Interviewer: The target is a class D sortase from Lachnospiraceae: MIGLIEIEALELKYPVVEGADSRLLAYGIGHISDTAAIGSKGNCVLAGHRGSRYGTYFKYLNRLSEGDVVKITDKEGNVHQYEVVSWEVVGPYDNSVKAQGEKTELTLLTCENSGTMRLIYHCIYKEAD

The starting antibody Fv, numbered sequentially along each chain, is: VH: EVKLLESGPGLVAPSESLSITCTISGFSLEDAFISWIRQPPGKGLEWLGVIGGPTLKKFNSLFKSRLSITRDNSKSQVFLEMDSLQTDDTAMYYCAKMHMDEATLYWGQGTSVTVSS VL: EIVMTQSPKFMSTSIGDRVNITCKATQNLYKSVTWYQQKPGQSPQALIFLTSKRYTGVPARFTGSGSGTDFTLTINNVKSEDLADYFCLQTYRPPFTFGSGTKLEIK

In silico complex, binder last:
């Protein structure tokens, strides 16, 4: 467990784990290991199921609106906030979702094992109020 | 059973607006991704855009400036609106449910729109 | 935008023949191609997704192959009910784009 993700607009609260294979995604939301860490410069990519019999996970991700806040508390207790800015629906092989850049960003994506289409939410780091 | 049924005006004069209603059944619209596609006579298919949430919308950039896609979950309806129609907007218009698990579309029967004076 | 170049535009064939229809993409799609059949007066129906996986109810004589930029739909042992238009769809990223179509006629 590397943190806790909370999205008030979805009443969503899950542990974040390192890695996103199917076994790890049964426990919560997975961090894609070759992407930026929570709160770090670059693109932090988190994957979650589109729901299962074990939990909701990212089932309702499509209900997010621009400006909705994604809060991630890391294991050191630091709170990181991101704001939703855009979204995409892409095929399972589109690797552009992992692209790293100069900004502090968060990407949320749905992940299934059967080559399913992915729902992608792009978020930018929200500076402290 | 998944069903989508398009209902449109049939004939539209040039420079006027198009409004098409897609009525769905057999699934929850709130949880679905609905695409709009058109097929001009004797030409290939063109993807127009998708709606899947309160603000989850994407448009083909070729049509973005004159398209609007909205929905009413309580009526199980999705709406396509297109402004400033010209004769080359004559086409069969389809709504389709995106099948996320099989990377495909479940198509409605289509509605024919002719743009003519 | 990803361009899908489909060939042939027209194909006239006999019952029992083998038909190949190809789509070439302007970029690597990996396996993100779906094939459709559209019979006269009907909406499109899916045949193959992810290049080679048949949808439930699709006869085994329809097969798909390829990867990257080159994709093929093969119809083995063509039957009279295969009279239709066929086209590919790239499902890699929006805007999702279609091949121009192949009209299959049966002699």
């Amino acid at each position: 467990m590397i943190g806790l993700i909370e999205i008030e607009a979805l009443e969503l609260k899950y542990p974040v784990v390192e890695g996103a294979d199917s076994r790890l995604l049964a426990y919560g939301i997975g961090h894609i290991s070759d992407t930026a860490a929570i709160g770090s410069k670059g693109n932090c990519v988190l994957a979650g199921h589109r729901g299962s019999r074990y939990g909701t996970y990212f089932k309702y991700l499509n209900r997010l609106s621009e400006g909705d806040v994604v809060k991630i508390t890391d294991k050191e207790g630091n709170v990181h906030q991101y704001e939703v800015v855009s979204w995409e629906v892409v095929g399972p092989y589109d690797n552009s979702v992992k692209a790293q850049g100069e900004k502090t960003e968060l990407t949320l994506l749905t992940c299934e094992n059967s080559g399913t289409m992915r729902l992608i939410y792009h978020c930018i780091y929200k500076e402290a109020d | 059973e998944v069903k989508l049924l398009e209902s449109g005006p049939g004939l539209v004069a040039p420079s006027e607006s198009l409004s098409i209603t897609c009525t769905i059944s057999g699934f929850s619209l709130e949880d679905a991704f609905i695409s709009w596609i058109r097929q001009p006579p004797g030409k290939g298919l063109e993807w127009l855009g998708v709606i899947g949430g309160p603000t989850l919308k994407k448009f083909n950039s070729l049509f973005k400036s004159r398209l609007s896609i909205t929905r009413d979950n309580s009526k199980s309806q999705v709406f396509l609106e297109m402004d400033s129609l010209q004769t080359d907007d004559t086409a069969m218009y389809y709504c389709a449910k995106m099948h996320m698990d099989e990377a495909t579309l479940y198509w409605g029967q289509g509605t024919s729109v002719t743009v003519s004076s | 935008e990803i361009v899908m170049t489909q060939s042939p535009k027209f194909m006239s064939t006999s019952i029992g023949d083998r038909v190949n229809i190809t789509c070439k993409a302007t970029q690597n799609l990996y396996k993100s191609v779906t094939w459709y059949q559209q019979k006269p007066g009907q909406s499109p129906q899916a045949l193959i997704f992810l290049t080679s996986k048949r949808y439930t109810g699709v006869p085994a004589r329809f097969t798909g192959s390829g990867s990257g930029t080159d994709f093929t739909l093969t119809i083995n042992n063509v039957k009279s009910e295969d009279l239709a238009d066929y086209f590919c769809l790239q499902t890699y990223r929006p805007p999702f784009t279609f091949g121009s179509g192949t009209k299959l006629e049966i002699k």

Designer: All structures and binding effects here are predicted by computation, not measured.

Interviewer: What does light Thr91→Gln do in CDR-L3?

Designer: Computed binding goes up. Both residues form a backbone hydrogen bond with the target's Gly91, but the longer glutamine also reaches its Met117, which probably explains the gain. This becomes the current lead.

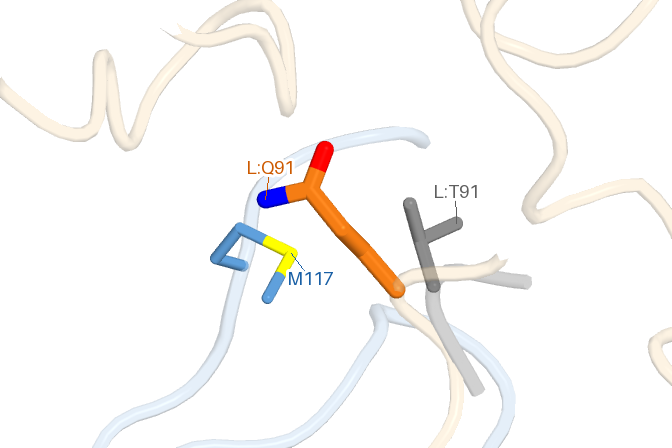
Light Thr91→Gln beside target Met117, with the old side chain gray, the new one orange and target residues blue. Dashes in these pictures mark polar contacts in a single prediction; the text goes by what most predictions agree on, which may be fewer bonds.

Interviewer: And heavy Leu56→Asn + Met100→Phe?

Designer: The predicted effect is positive, and both carry forward. In CDR-H2, asparagine trades some nonpolar contact for a hydrogen bond to the target's Tyr121. In CDR-H3, the broad phenylalanine ring keeps methionine's contacts with target Arg50 and Met117 and adds Val89, Arg118 and Leu119. Either mutation could be responsible.

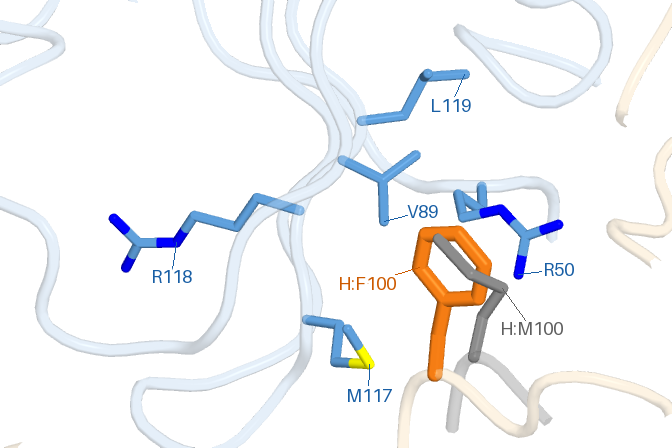
Heavy Met100→Phe with target Arg50, Val89, Met117, Arg118 and Leu119.

Interviewer: What about heavy Phe33→Val + light Pro94→Arg?

Designer: The pair is predicted to impair binding. In CDR-H1, phenylalanine covers the target's Asn62, Trp87, Val89 and Leu119, whereas valine only grazes Val89. The CDR-L3 arginine gains a salt bridge to target Glu88, apparently too little compensation.

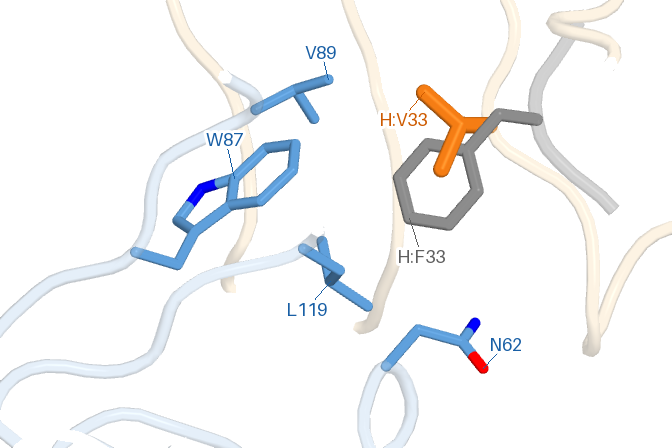
Heavy Phe33→Val with target Asn62, Trp87, Val89 and Leu119.

Interviewer: How does heavy Thr55→Arg fare in CDR-H2?

Designer: Computed binding goes down. Hydrogen bonds to the target's Leu64 and Trp87 give way to one with Ser65, and neighboring binder residues lose contact with target Asn62. The long, charged side chain may unsettle the loop.

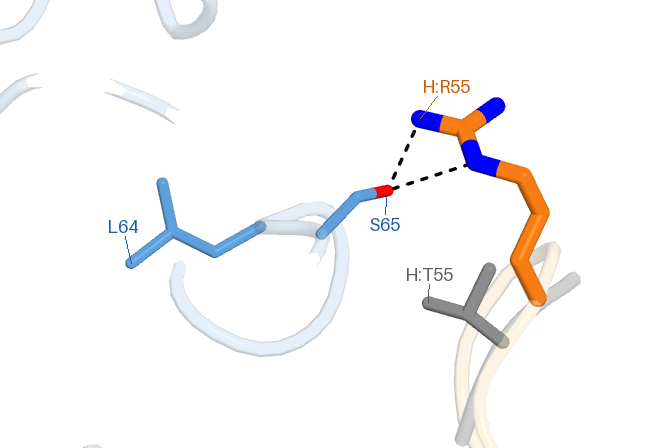
Heavy Thr55→Arg with target Leu64 and Ser65.

Interviewer: Take heavy Phe33→Leu + Asp101→Thr + light Gln91→Asn + Arg93→Ser.

Designer: This variant is less likely to bind, by the model. Leucine makes only faint contact where the ring lay, while threonine meets target Thr116. In CDR-L3, asparagine loses the backbone bond to target Gly91, and serine loses arginine's salt bridge to Asp94. Any of these losses could matter.

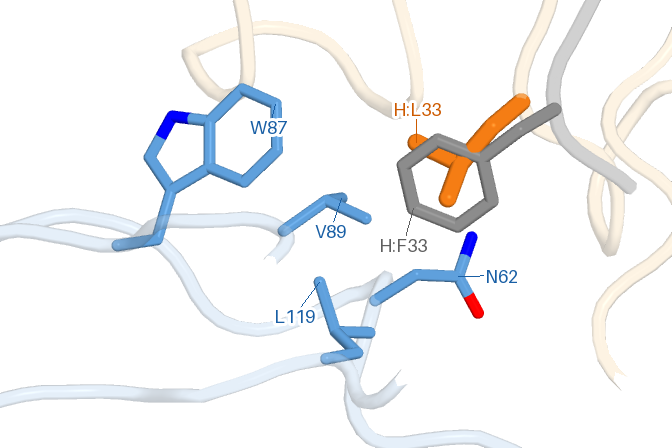
Heavy Phe33→Leu with target Asn62, Trp87, Val89 and Leu119.

Interviewer: And heavy Thr55→Tyr + light Lys31→Ile?

Designer: They are predicted to be tolerated, without displacing the current lead. Tyrosine spreads across the target's Ser65, Glu66, Ser86 and Trp87, and swaps a hydrogen bond to Leu64 for one to Val85. In CDR-L1, isoleucine rests against target Tyr93, as lysine does. The extra contact brings no evident reward.

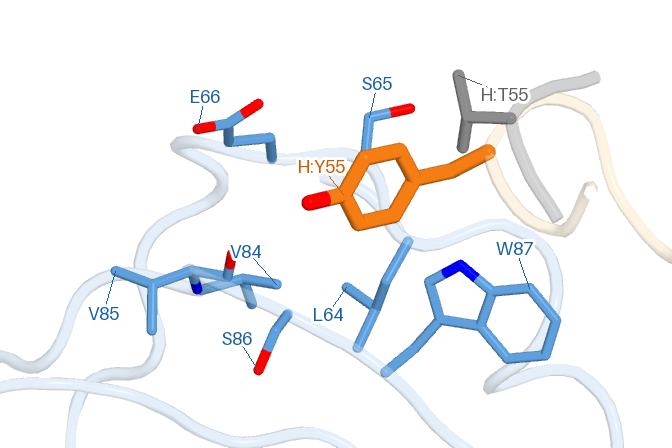
Heavy Thr55→Tyr with target Leu64, Ser65, Glu66 and Val84 through Trp87.

Interviewer: What happens with heavy Phe100→Met + light Pro94→Leu?

Designer: Computed binding barely moves, so neither is kept. Methionine gives up the target's Arg118 and Leu119 but preserves the backbone bond to Met117. Leucine reaches target Trp87 and Val89, where proline has little contact, so loss and gain may cancel.

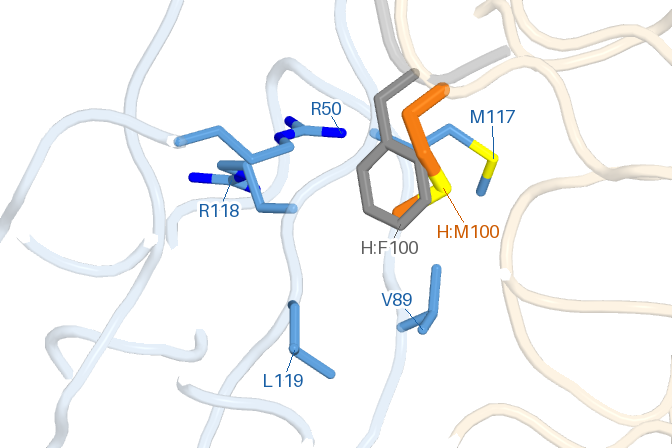
Heavy Phe100→Met with target Arg50, Val89, Met117, Arg118 and Leu119.

Interviewer: Consider heavy Glu30→Met + Asn56→Val + light Ser32→Val + Pro94→Tyr.

Designer: The predicted effect is negative. Methionine in CDR-H1 cannot keep glutamate's salt bridge to the target's Arg63, and heavy Val56 cannot hydrogen-bond to Tyr121. The light-chain valine and tyrosine add contact with target Pro92, Trp87 and Val89, which seemingly fails to compensate.

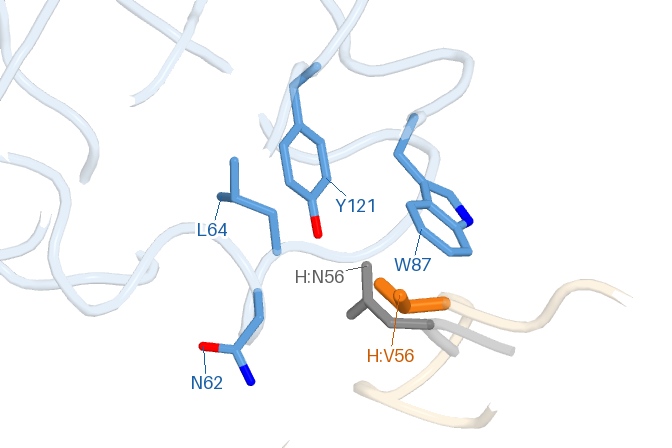
Heavy Asn56→Val with target Asn62, Leu64, Trp87 and Tyr121.

Interviewer: What about heavy Gly52→Leu + Phe100→Pro?

Designer: Computed binding falls sharply. Proline still makes backbone bonds but loses the ring's contacts with target Arg50, Val89, Arg118 and Leu119. Leucine in CDR-H2 lies against target Trp87 and Leu119, while heavy Phe33 loses Trp87 and Val89, suggesting crowding.

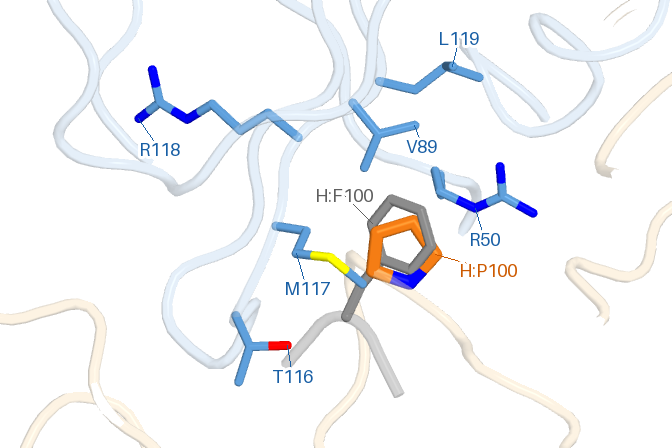
Heavy Phe100→Pro with target Arg50, Val89 and Thr116 through Leu119.

Interviewer: And heavy Asn56→Leu + light Ser32→Leu + Arg93→Lys + Phe96→Tyr?

Designer: The predicted effect is neutral, and the current lead stays. Heavy Leu56 exchanges the hydrogen bond to target Tyr121 for nonpolar contact. On the light chain, leucine meets target Pro92, lysine preserves the salt bridge to Asp94, and tyrosine's hydroxyl bonds to the Val89 backbone. These look like even trades.

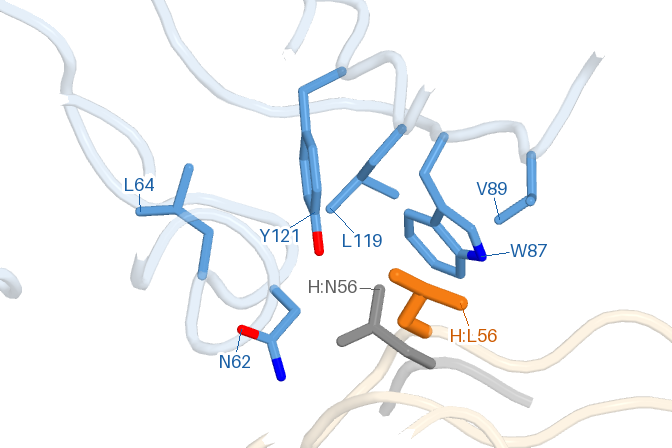
Heavy Asn56→Leu with target Asn62, Leu64, Trp87, Val89, Leu119 and Tyr121.

Interviewer: What does heavy Asp101→Glu do in CDR-H3?

Designer: It leaves computed binding about level and is not adopted. Both acids merely brush the target's Gly115 and Thr116, so the added length finds no partner.

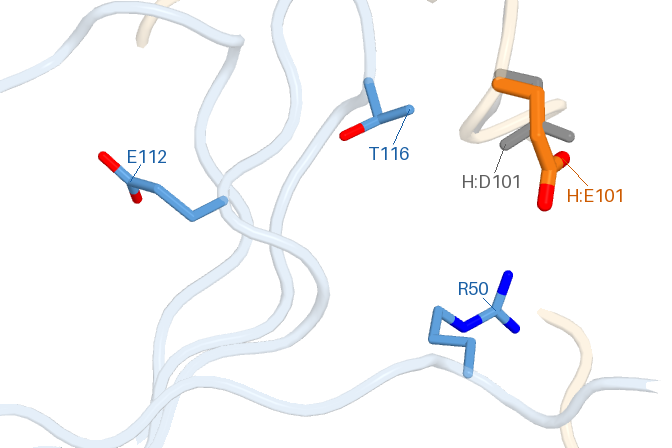
Heavy Asp101→Glu with target Arg50, Glu112 and Thr116.

Interviewer: And heavy Ala103→Val, in the same loop?

Designer: That is predicted to be tolerated, with no advantage worth keeping. Alanine touches the target's Met117, while valine has no consistent contact. Other binder residues pick up target Thr116, perhaps balancing the loss.

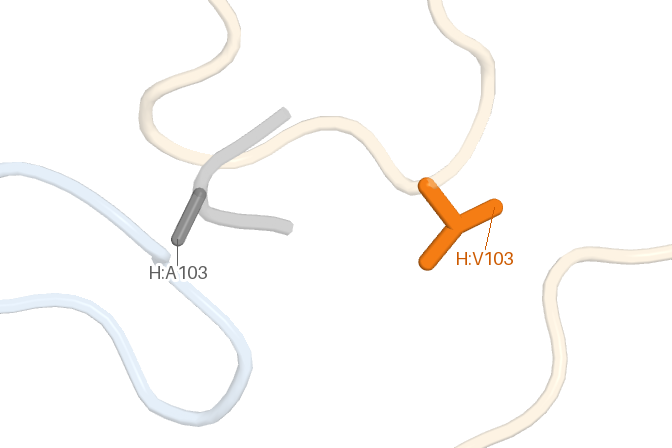
Heavy Ala103→Val, with the old binder laid onto the new pose and no target residue close enough to draw.

Interviewer: Take heavy Gly52→Asp + Phe100→Ile + light Leu50→Tyr + Gln91→Asp.

Designer: The set is predicted to be severely damaging. The model cannot place the antibody reliably, so the new contacts are unknown. In the current lead, these positions meet the target's Asn62, Met117, Gly115 and Gly91. Putting charges beside largely nonpolar surface may be costly.

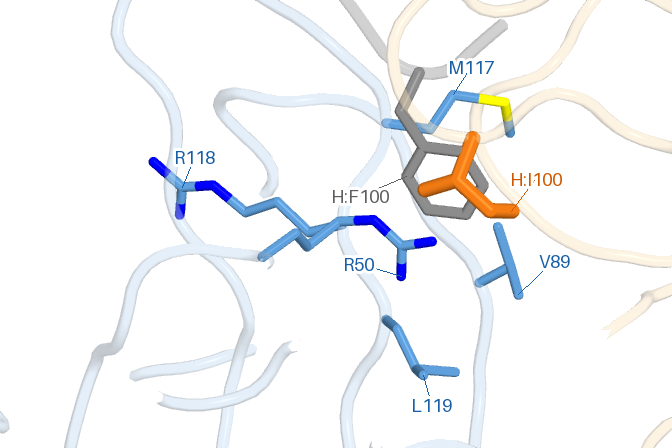
Heavy Phe100→Ile with target Arg50, Val89, Met117, Arg118 and Leu119.

Interviewer: How about heavy Glu30→Pro + Gly52→Asp + Lys57→Asp + light Tyr92→Arg?

Designer: This is far less likely to bind, by the model, and again no dependable arrangement emerges. The replaced residues supply backbone bonds to target Asn62 and Gly91 and a salt bridge to Arg63. Heavy Gly52→Asp appears in both such trials, making it a suspect, though it is never tested alone.

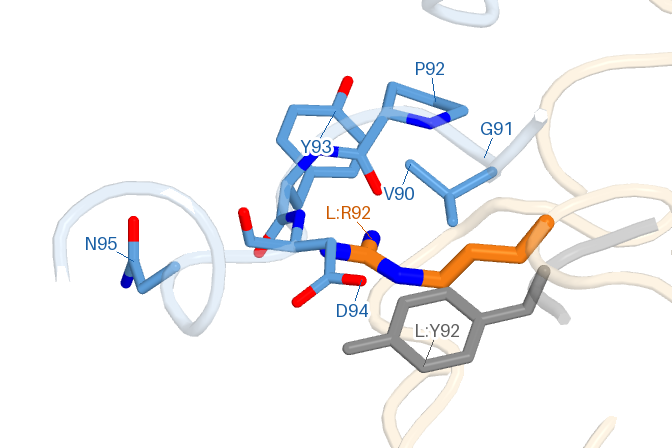
Light Tyr92→Arg, laid onto the earlier design's pose, with target Val90 through Asn95.

Interviewer: And heavy Asp31→Pro + Phe33→Leu + Gly52→Ala + light Tyr92→Asn?

Designer: The combination is predicted to improve binding and becomes the current lead. In CDR-H1, proline keeps aspartate's contacts with the target's Arg50, Lys59 and Tyr60, and may stiffen the loop. Leucine retains only target Val89, but alanine's methyl now meets Trp87, possibly using room the ring vacates. That could explain why heavy Leu33 fares differently here than earlier. In CDR-L3, asparagine turns a simple contact with target Asp94 into a hydrogen bond. No single mutation can take the credit.

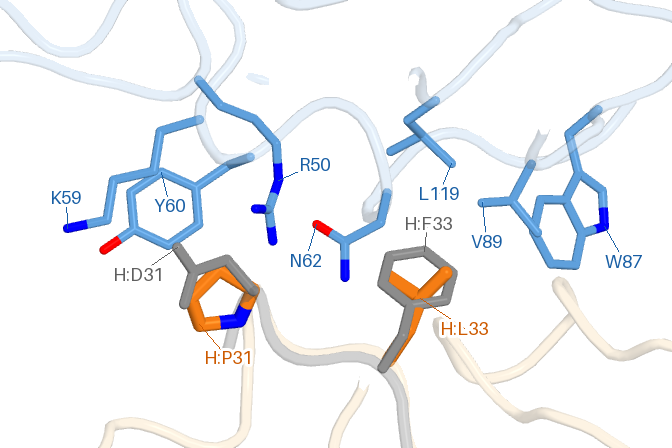
Heavy Asp31→Pro + Phe33→Leu with target Arg50, Lys59, Tyr60, Asn62, Trp87, Val89 and Leu119.

Interviewer: What of heavy Phe100→Asn + light Ser32→Val + Gln91→Tyr + Arg93→Lys?

Designer: Computed binding drops. The small, polar asparagine loses the ring's contacts and the backbone bond to target Met117. Tyrosine loses the bond to target Gly91, and lysine, here, lacks arginine's salt bridges to Glu88 and Asp94. Valine's added contact with target Pro92 and Tyr93 appears insufficient.

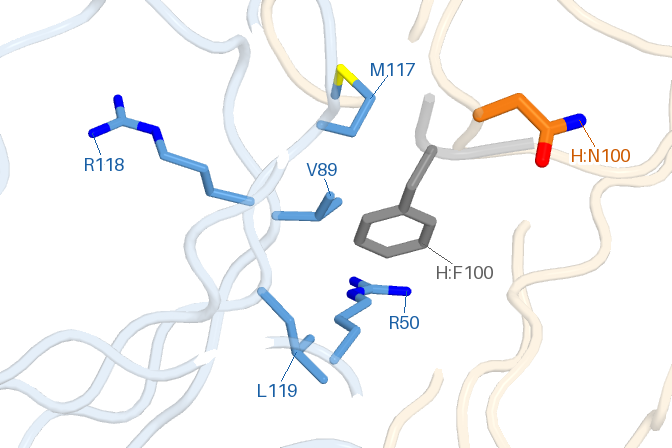
Heavy Phe100→Asn with target Arg50, Val89, Met117, Arg118 and Leu119.

Interviewer: Which design comes out best overall?

Designer: The one carrying heavy Asp31→Pro + Phe33→Leu + Gly52→Ala + Leu56→Asn + Met100→Phe + light Thr91→Gln + Tyr92→Asn. Its predicted binding is far better than the starting antibody's, with a confidently modelled interface: VH: EVKLLESGPGLVAPSESLSITCTISGFSLEPALISWIRQPPGKGLEWLGVIAGPTNKKFNSLFKSRLSITRDNSKSQVFLEMDSLQTDDTAMYYCAKMHFDEATLYWGQGTSVTVSS VL: EIVMTQSPKFMSTSIGDRVNITCKATQNLYKSVTWYQQKPGQSPQALIFLTSKRYTGVPARFTGSGSGTDFTLTINNVKSEDLADYFCLQQNRPPFTFGSGTKLEIK

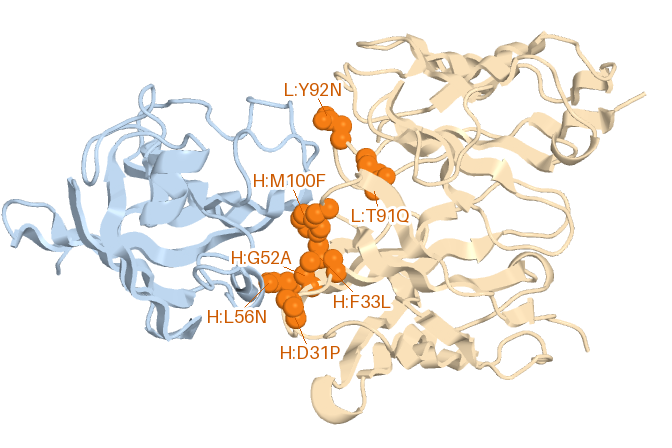
The whole final complex, with the target pale blue, the binder pale orange and side chains that differ from the start as orange spheres.

Interviewer: What does this target want from a binder?

Designer: The predictions favor a large, flexible or aromatic hydrophobic residue, methionine or phenylalanine, at heavy 100, covering target Val89 and Met117 while bonding to the Met117 backbone. They favor glutamine at light 91, reaching the same methionine, and backbone bonds from light 91 and 92 to target Gly91. The best design also pairs charges, heavy Glu30 with target Arg63 and light Arg93 with target Glu88 and Asp94.

Near target Trp87, the predictions suggest a small residue at heavy 52, with alanine alongside leucine at heavy 33, and either asparagine or leucine at heavy 56. They disfavor arginine at heavy 55 and, judging only from combined mutations, bulk or charge at heavy 52 and proline or asparagine at heavy 100.